# Reshaping a minibinder for a DUF934 protein

The target is a DUF934 domain-containing protein from Cellvibrionales, possibly just one domain of it.

Target sequence: MPKLIKNNAAQDNSWVTIADQEGLAKADLANGKYLVPLELWQQNTELHNANIGVWLNGDTNPSLLTQQLKSAPAIAIEFSAFADGRGFSLARILREDCDFSGELQATGEYMQDQLYYLKRCGFDAFAVPDDANIDSMLASLQDFTNNYQASHDEPRPLFRRR

The starting binder is an 80-residue helical miniprotein: MLREEIEEELREIAKEVIEKAEEYGPENLSLEILMGMFVGMARKFFEENGYDLEDEEYREIYEEAKESFEKFAETYLEYQ

Co-folded model of the target and the binder:
Amino acid sequence: MPKLIKNNAAQDNSWVTIADQEGLAKADLANGKYLVPLELWQQNTELHNANIGVWLNGDTNPSLLTQQLKSAPAIAIEFSAFADGRGFSLARILREDCDFSGELQATGEYMQDQLYYLKRCGFDAFAVPDDANIDSMLASLQDFTNNYQASHDEPRPLFRRR
Amino acid sequence: MLREEIEEELREIAKEVIEKAEEYGPENLSLEILMGMFVGMARKFFEENGYDLEDEEYREIYEEAKESFEKFAETYLEYQ
Repeated sequence: MPKLIKNNAAQDNSWVTIADQEGLAKADLANGKYLVPLELWQQNTELHNANIGVWLNGDTNPSLLTQQLKSAPAIAIEFSAFADGRGFSLARILREDCDFSGELQATGEYMQDQLYYLKRCGFDAFAVPDDANIDSMLASLQDFTNNYQASHDEPRPLFRRR
Repeated sequence: MLREEIEEELREIAKEVIEKAEEYGPENLSLEILMGMFVGMARKFFEENGYDLEDEEYREIYEEAKESFEKFAETYLEYQ
């Protein structure tokens, strides 16, 4: 059973990802919870309901992120294995520019050590790999002392552009 | 496993993070983005080379690199 970490606890991840138009046409949308690619969601207003969320990845054009997304119950951003910073940036755009307040899920290839920074970019749900240590992930999200303390007392370093 | 060699690779990772982040546009950068990218790439590097963070020396190197990059990133963002 796929797991999701949300609200400082593990729960079942009931979201099923739809990959394309063919998958959308075959899905039993009345009986389940689905994540649909952004452009398909935008093109099909009948999908705008509590059981249909939106799926993005790092290749998503940021200009497609509009206030319309506030109505989505969840948005998932899928990451590559190489710490694709585009996913972090899309999350920030959703929270700051689109005022999205729903569930924002990180999925795909991310490392446990990134969880704090993902959370600070706006993620509040984390898809758990089947063999991951859930307790360890929860501890990482709860223990901000594992991150370097920001030195707000420290003056700005003297470094300049080269 | 020479400490200096690991530290040099982590500095190359830091340069790669900045180069990739600049491709996103300066208005889309934040400390959280830069740190998330650095941590992901650094941890992948450690895993690929068998540098287990349960080993105290590897953990020290990793944590020092995170702190150093964080301070650099704060300055970098302030003067953009």

The target's site includes helical stretches around S89 and Y117, loop residues such as F82 and M111, and a tail around F159. Every structure and outcome here is computed, not measured. Swaps are always in the binder, and each mutant is compared with the parent, the best design so far.

## 1. What do E32->Q and K66->R do?

The binder's E32, on helix 2, forms a salt bridge with target R120, while its K66, on helix 3, grazes target Y117. Predicted affinity is much lower, and no reliable pose emerges. Neutral glutamine cannot keep the salt bridge, a plausible cost, though arginine may share the blame.

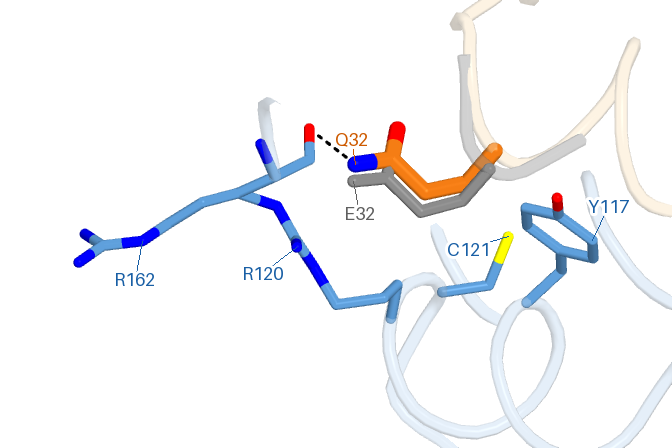
E32->Q near target Y117, R120, C121 and R162, with the old side chain gray, the new orange and the target blue. These views use one predicted model apiece and draw its polar contacts as dashes; the discussion ignores those that don't recur across predictions.

## 2. How do L29->Y and Y62->F fare?

L29, in a binder loop, brushes target R92, and Y62 on helix 3 packs against and hydrogen-bonds to target D113. Predicted affinity is about the same. In a shifted pose, Y29 still only brushes the arginine and F62 keeps the packing. The lost hydrogen bond is either dispensable or offset by a new one from binder S30 to target R92.

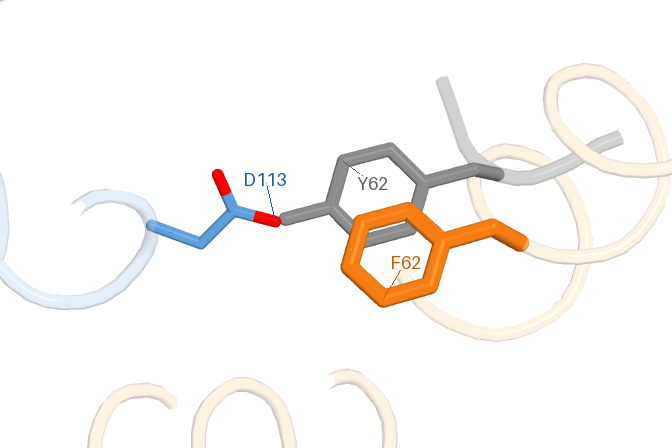
Y62->F beside target D113.

## 3. What follows from A65->R and K71->F?

Both positions lie on helix 3, without steady target contact. The mutant is a much poorer predicted binder and cannot be placed with confidence. Lost contacts do not explain this, though the bulkier side chains might disturb the binder's own packing.

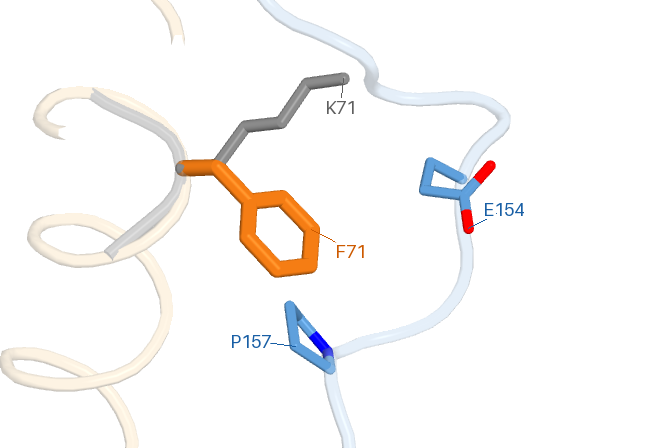
K71->F laid onto the parent's pose, near target E154 and P157.

## 4. And M35->R with R43->L?

On helix 2, M35 rests against target Y117, and R43 forms a salt bridge with target D113. Predicted affinity is far lower, with the pose left uncertain. Leucine cannot pair with aspartate, and arginine puts charge into a greasy contact, so either could be responsible.

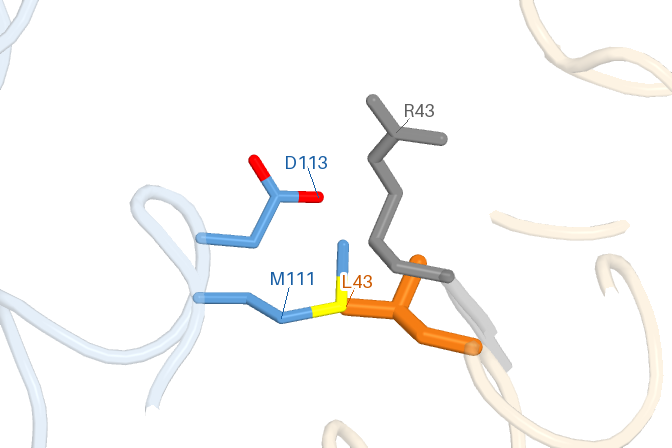
R43->L near target M111 and D113.

## 5. Do E63->A and E64->D matter?

Neither of these helix 3 glutamates holds a lasting contact with the target. Predicted affinity is essentially unchanged. The pose moves, but the replacements also stay clear, which probably explains the tolerance.

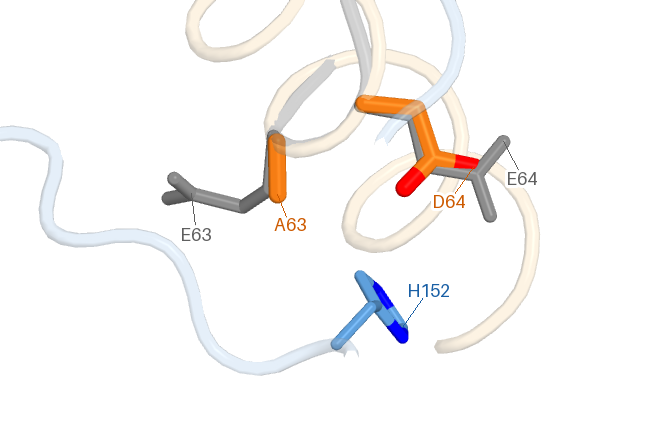
E63->A and E64->D near target H152, with the old binder laid onto the new pose.

## 6. What about Y62->E and E67->W?

The binder's Y62 hydrogen-bonds to target D113, while E67, further along helix 3, has no regular partner. This is a far poorer predicted binder, with no dependable pose. Phenylalanine was tolerated at 62 in mutant 2, so charge repulsion from target D113 or loss of the ring seems likelier than the missing hydrogen bond. The bulky tryptophan may also contribute.

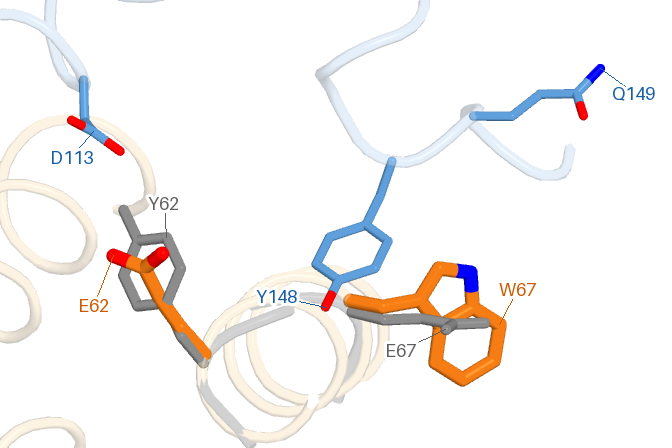
Y62->E and E67->W laid onto the parent's pose, near target D113, Y148 and Q149.

## 7. How does G40->A combine with Y62->F?

G40, on helix 2, lies just within reach of target A83, M111 and Q114, and the binder's Y62 again meets target D113. Predicted affinity is lower, and the placement is unreliable. Since Y62->F passed in mutant 2, the added methyl may fit poorly in this particular setting, but it is not tested alone.

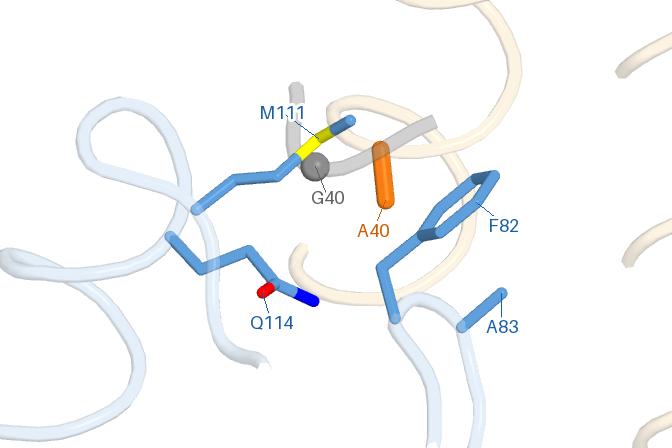
G40->A among target F82, A83, M111 and Q114.

## 8. What comes of E63->R and E78->R?

These swaps reverse two helix 3 charges that lack steady target contacts. The mutant is about as good a predicted binder as the parent. Although the pose shifts, neither arginine finds a partner, suggesting that charge matters little here.

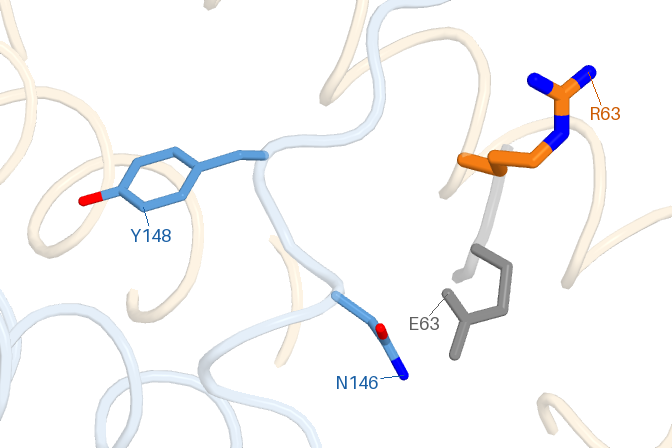
E63->R near target N146 and Y148.

## 9. What happens with N28->Y and I33->D?

The binder's loop residue N28 skims target S89 and R92, and I33 on helix 2 nestles against target F88 and S89. Predicted affinity is much lower, and no trustworthy pose is found. Burying a carboxylate beside an aromatic ring is probably costly, although tyrosine's part is unknown.

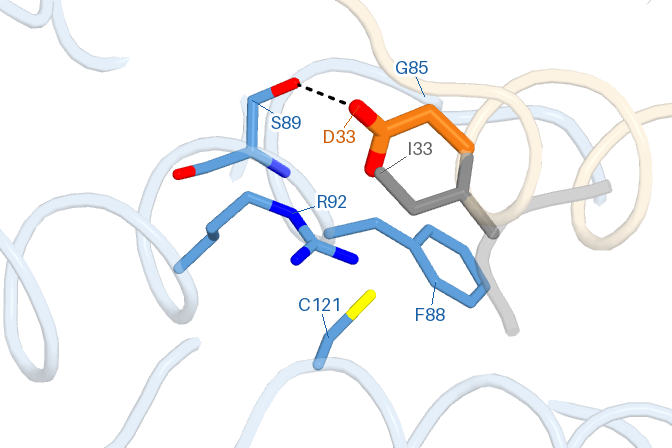
I33->D among target G85, F88, S89, R92 and C121.

## 10. Where do K66->M and E67->I lead?

On helix 3, K66 lightly touches target Y117 and E67 has no stable contact. Predicted affinity holds roughly level. The replacements repeat that pattern in a shifted pose, while binder Y62 loses its hydrogen bond to target D113. That bond again looks dispensable, as does the charge at 66.

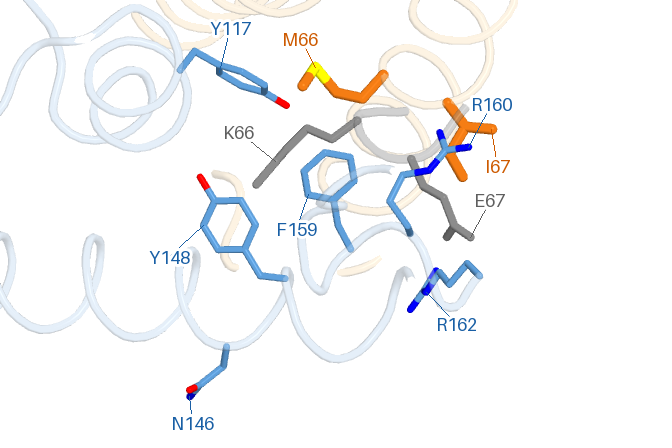
K66->M and E67->I near target Y117, N146, Y148 and F159.

## 11. How does I33->D do alongside R59->Y?

The binder's I33 packs against target F88 and S89, whereas R59 on helix 3 stays out of the interface. The result is a much poorer predicted binder whose pose is in doubt. Two large drops now share I33->D, strengthening the inference that this spot rejects a negative charge.

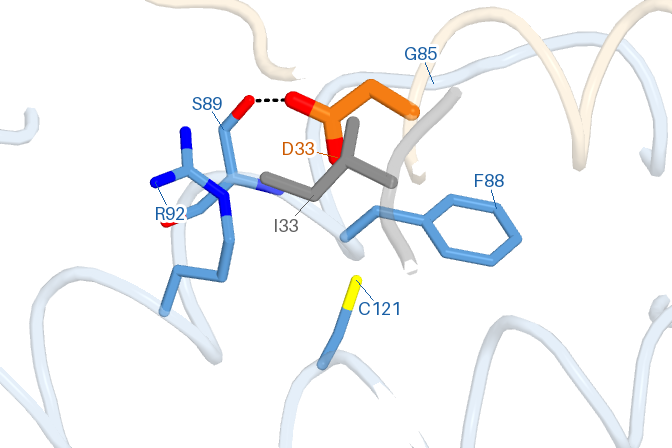
I33->D beside target G85, F88, S89 and R92.

## 12. What is the effect of K66->R and Y79->L?

K66 makes glancing contact with target Y117, and Y79, near the end of helix 3, makes none consistently. Predicted affinity is lower, with no convincing pose. The contacts offer no clear reason. Both mutants with R66 lose ground while the one with M66 does not, so arginine's broad tip is a suspect, though never isolated.

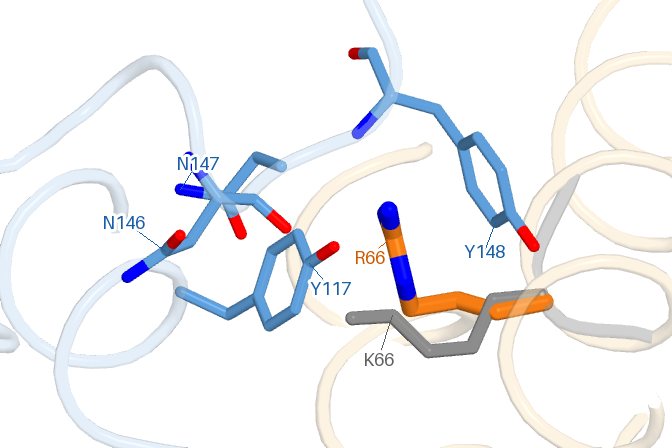
K66->R laid onto the parent's pose, near target Y117, N146, N147 and Y148.

## 13. What do Y24->W and S30->I change?

Y24, on helix 1, lies against target G85 and R86 and hydrogen-bonds to that glycine's backbone. The binder's loop residue S30 touches target R92. Predicted affinity is much higher, and this mutant becomes the parent.

In the shifted pose, W24 gives up the hydrogen bond but covers target D84, G85 and R86. I30 lies against target R92, and binder I33 now reaches target G85. Larger nonpolar surfaces probably suit the exposed backbone and arginine stems, though the two swaps cannot be credited separately.

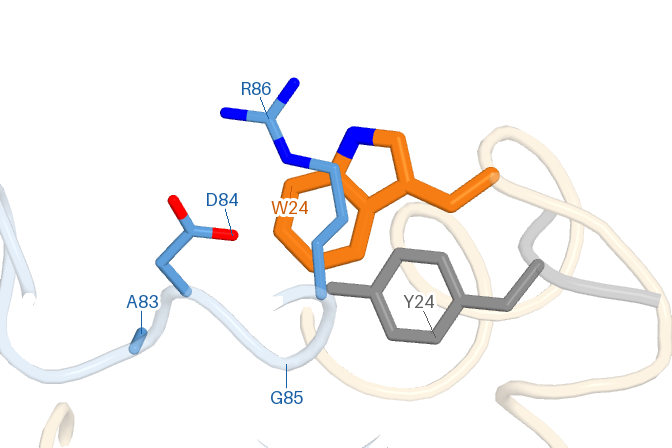
Y24->W beside target A83, D84, G85 and R86.

## 14. What about E27->K, N28->H and E74->R?

In the parent's loop, E27 grazes target S89 and N28 hydrogen-bonds to it. E74, on helix 3, forms a salt bridge with target R156 and a backbone hydrogen bond to target R160. The mutant is a poorer predicted binder.

As the pose shifts, K27 meets target I93, and H28 keeps the hydrogen bond while packing against target G85, R86 and S89. R74, however, loses steady contact. Added positive charge near an arginine-rich surface may outweigh the extra packing.

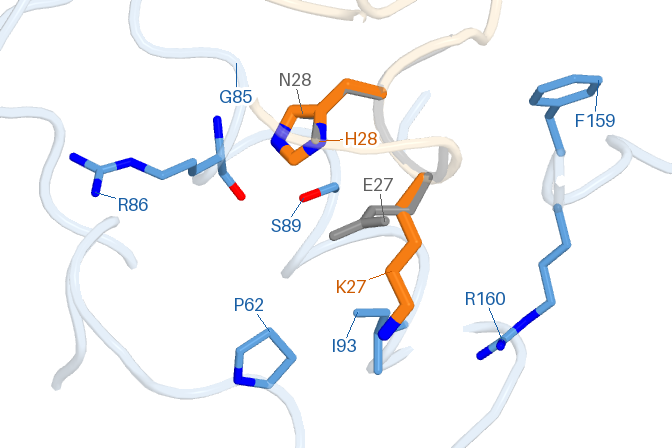
E27->K and N28->H near target P62, G85, R86, S89 and I93.

## 15. How do I33->T and K71->E turn out?

The binder's I33 now packs against target G85, F88, S89 and R92, while K71 has no steady partner. This is a much better predicted binder, and both swaps carry forward.

T33 touches target G85 and hydrogen-bonds to both the side chain and backbone of target S89. The pose shifts, bringing binder E27 against target P62 and I93 and binder E32 against target Y117, while W24 leaves target G85. Unlike aspartate, threonine offers hydrogen bonds without charge and keeps isoleucine's branching, which may explain the gain. E71 makes no lasting contact but could help electrostatically.

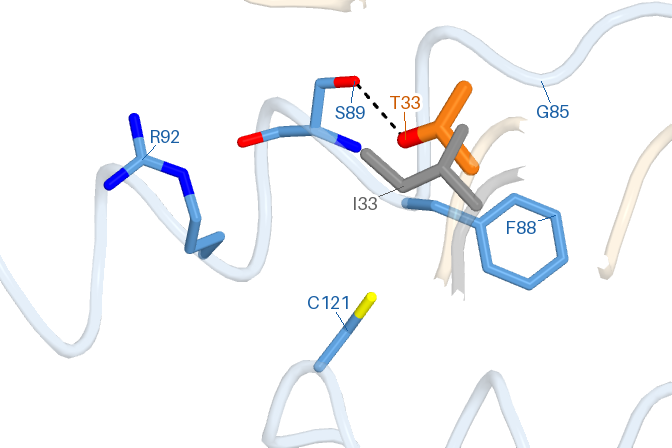
I33->T among target G85, F88, S89, R92 and C121.

## 16. What results from G40->A, K44->M and E60->R?

The binder's G40 only just reaches target F82, M111 and Q114. Neither K44 on helix 2 nor E60 on helix 3 has steady contact. Predicted affinity is higher, making this the new parent.

A40 and M44 both pack against target F82 and M111, probably covering a hydrophobic patch, while R60 stays clear. With the shift in pose, binder R11 meets target L158, and binder A14 and F72 meet target F159. Given mutant 7, alanine's value seems to depend on its neighbours or the pose.

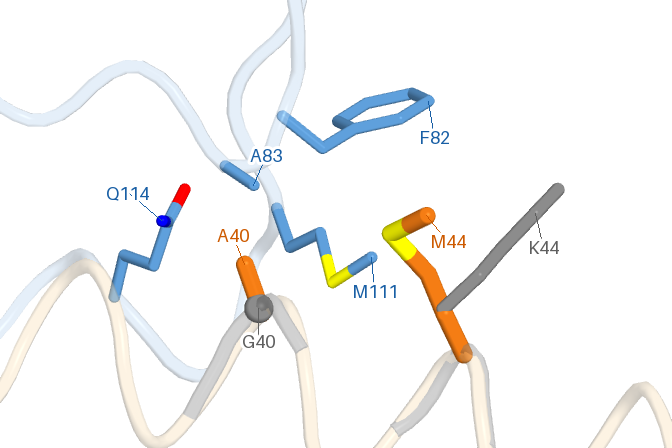
G40->A and K44->M near target F82, A83, M111 and Q114, with the old binder laid onto the new pose.

## 17. What do E32->R and S68->D do?

The binder's E32 pairs with target R120 and packs against target Y117 and C121. S68, on helix 3, hydrogen-bonds to the backbone of target L158 and touches target F159. Predicted affinity is lower.

In a shifted pose, R32 finds a salt bridge with target E96 and a hydrogen bond to target R120's backbone, but sits near the like charge of target R92. D68 loses steady contact, and binder R11 and A14 no longer pack against the tail. Either swap could be at fault, though both mutants lacking E32 fare worse.

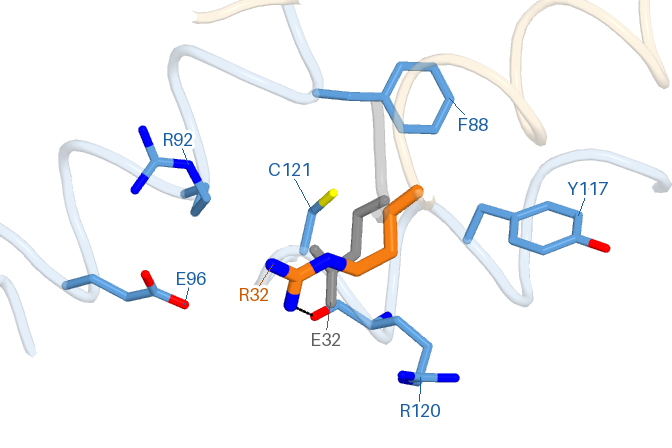
E32->R among target F88, R92, E96, Y117, R120 and C121.

## What does this target want from a binder?

Mutant 16 is the best design overall, a far better predicted binder than the start, with a confidently modelled interface. It carries Y24->W, S30->I, I33->T, G40->A, K44->M, E60->R and K71->E.

Its sequence: MLREEIEEELREIAKEVIEKAEEWGPENLILETLMGMFVAMARMFFEENGYDLEDEEYRRIYEEAKESFEEFAETYLEYQ

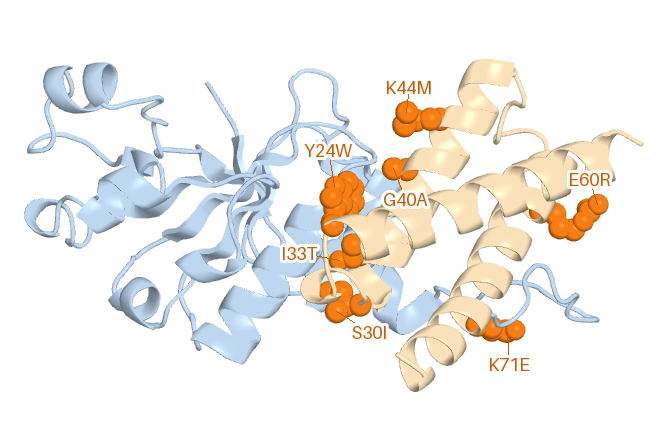
The final complex, with the target pale blue, the binder pale orange and changed side chains as orange spheres.

The predictions favor a largely nonpolar helix 2 with well-placed polar partners: an acid at 32 for target R120, a base at 43 for target D113, and a small, neutral hydroxyl side chain at 33 for target S89. They also favor a large aromatic at 24 over target D84 and R86, a hydrophobe at 30 against target R92, and alanine at 40 together with methionine at 44 for target F82 and M111. Binder F38, S68, F69 and F72 gather around target F159, and a ring at 62 seems to matter more than its hydroxyl.

Positions 63, 64 and 78 appear tolerant. The predictions argue against acids at 33, 62 or 68, arginine at 66 or 74, and breaking the salt bridges at 32 and 43. Because every mutant combines swaps, these preferences remain inferences.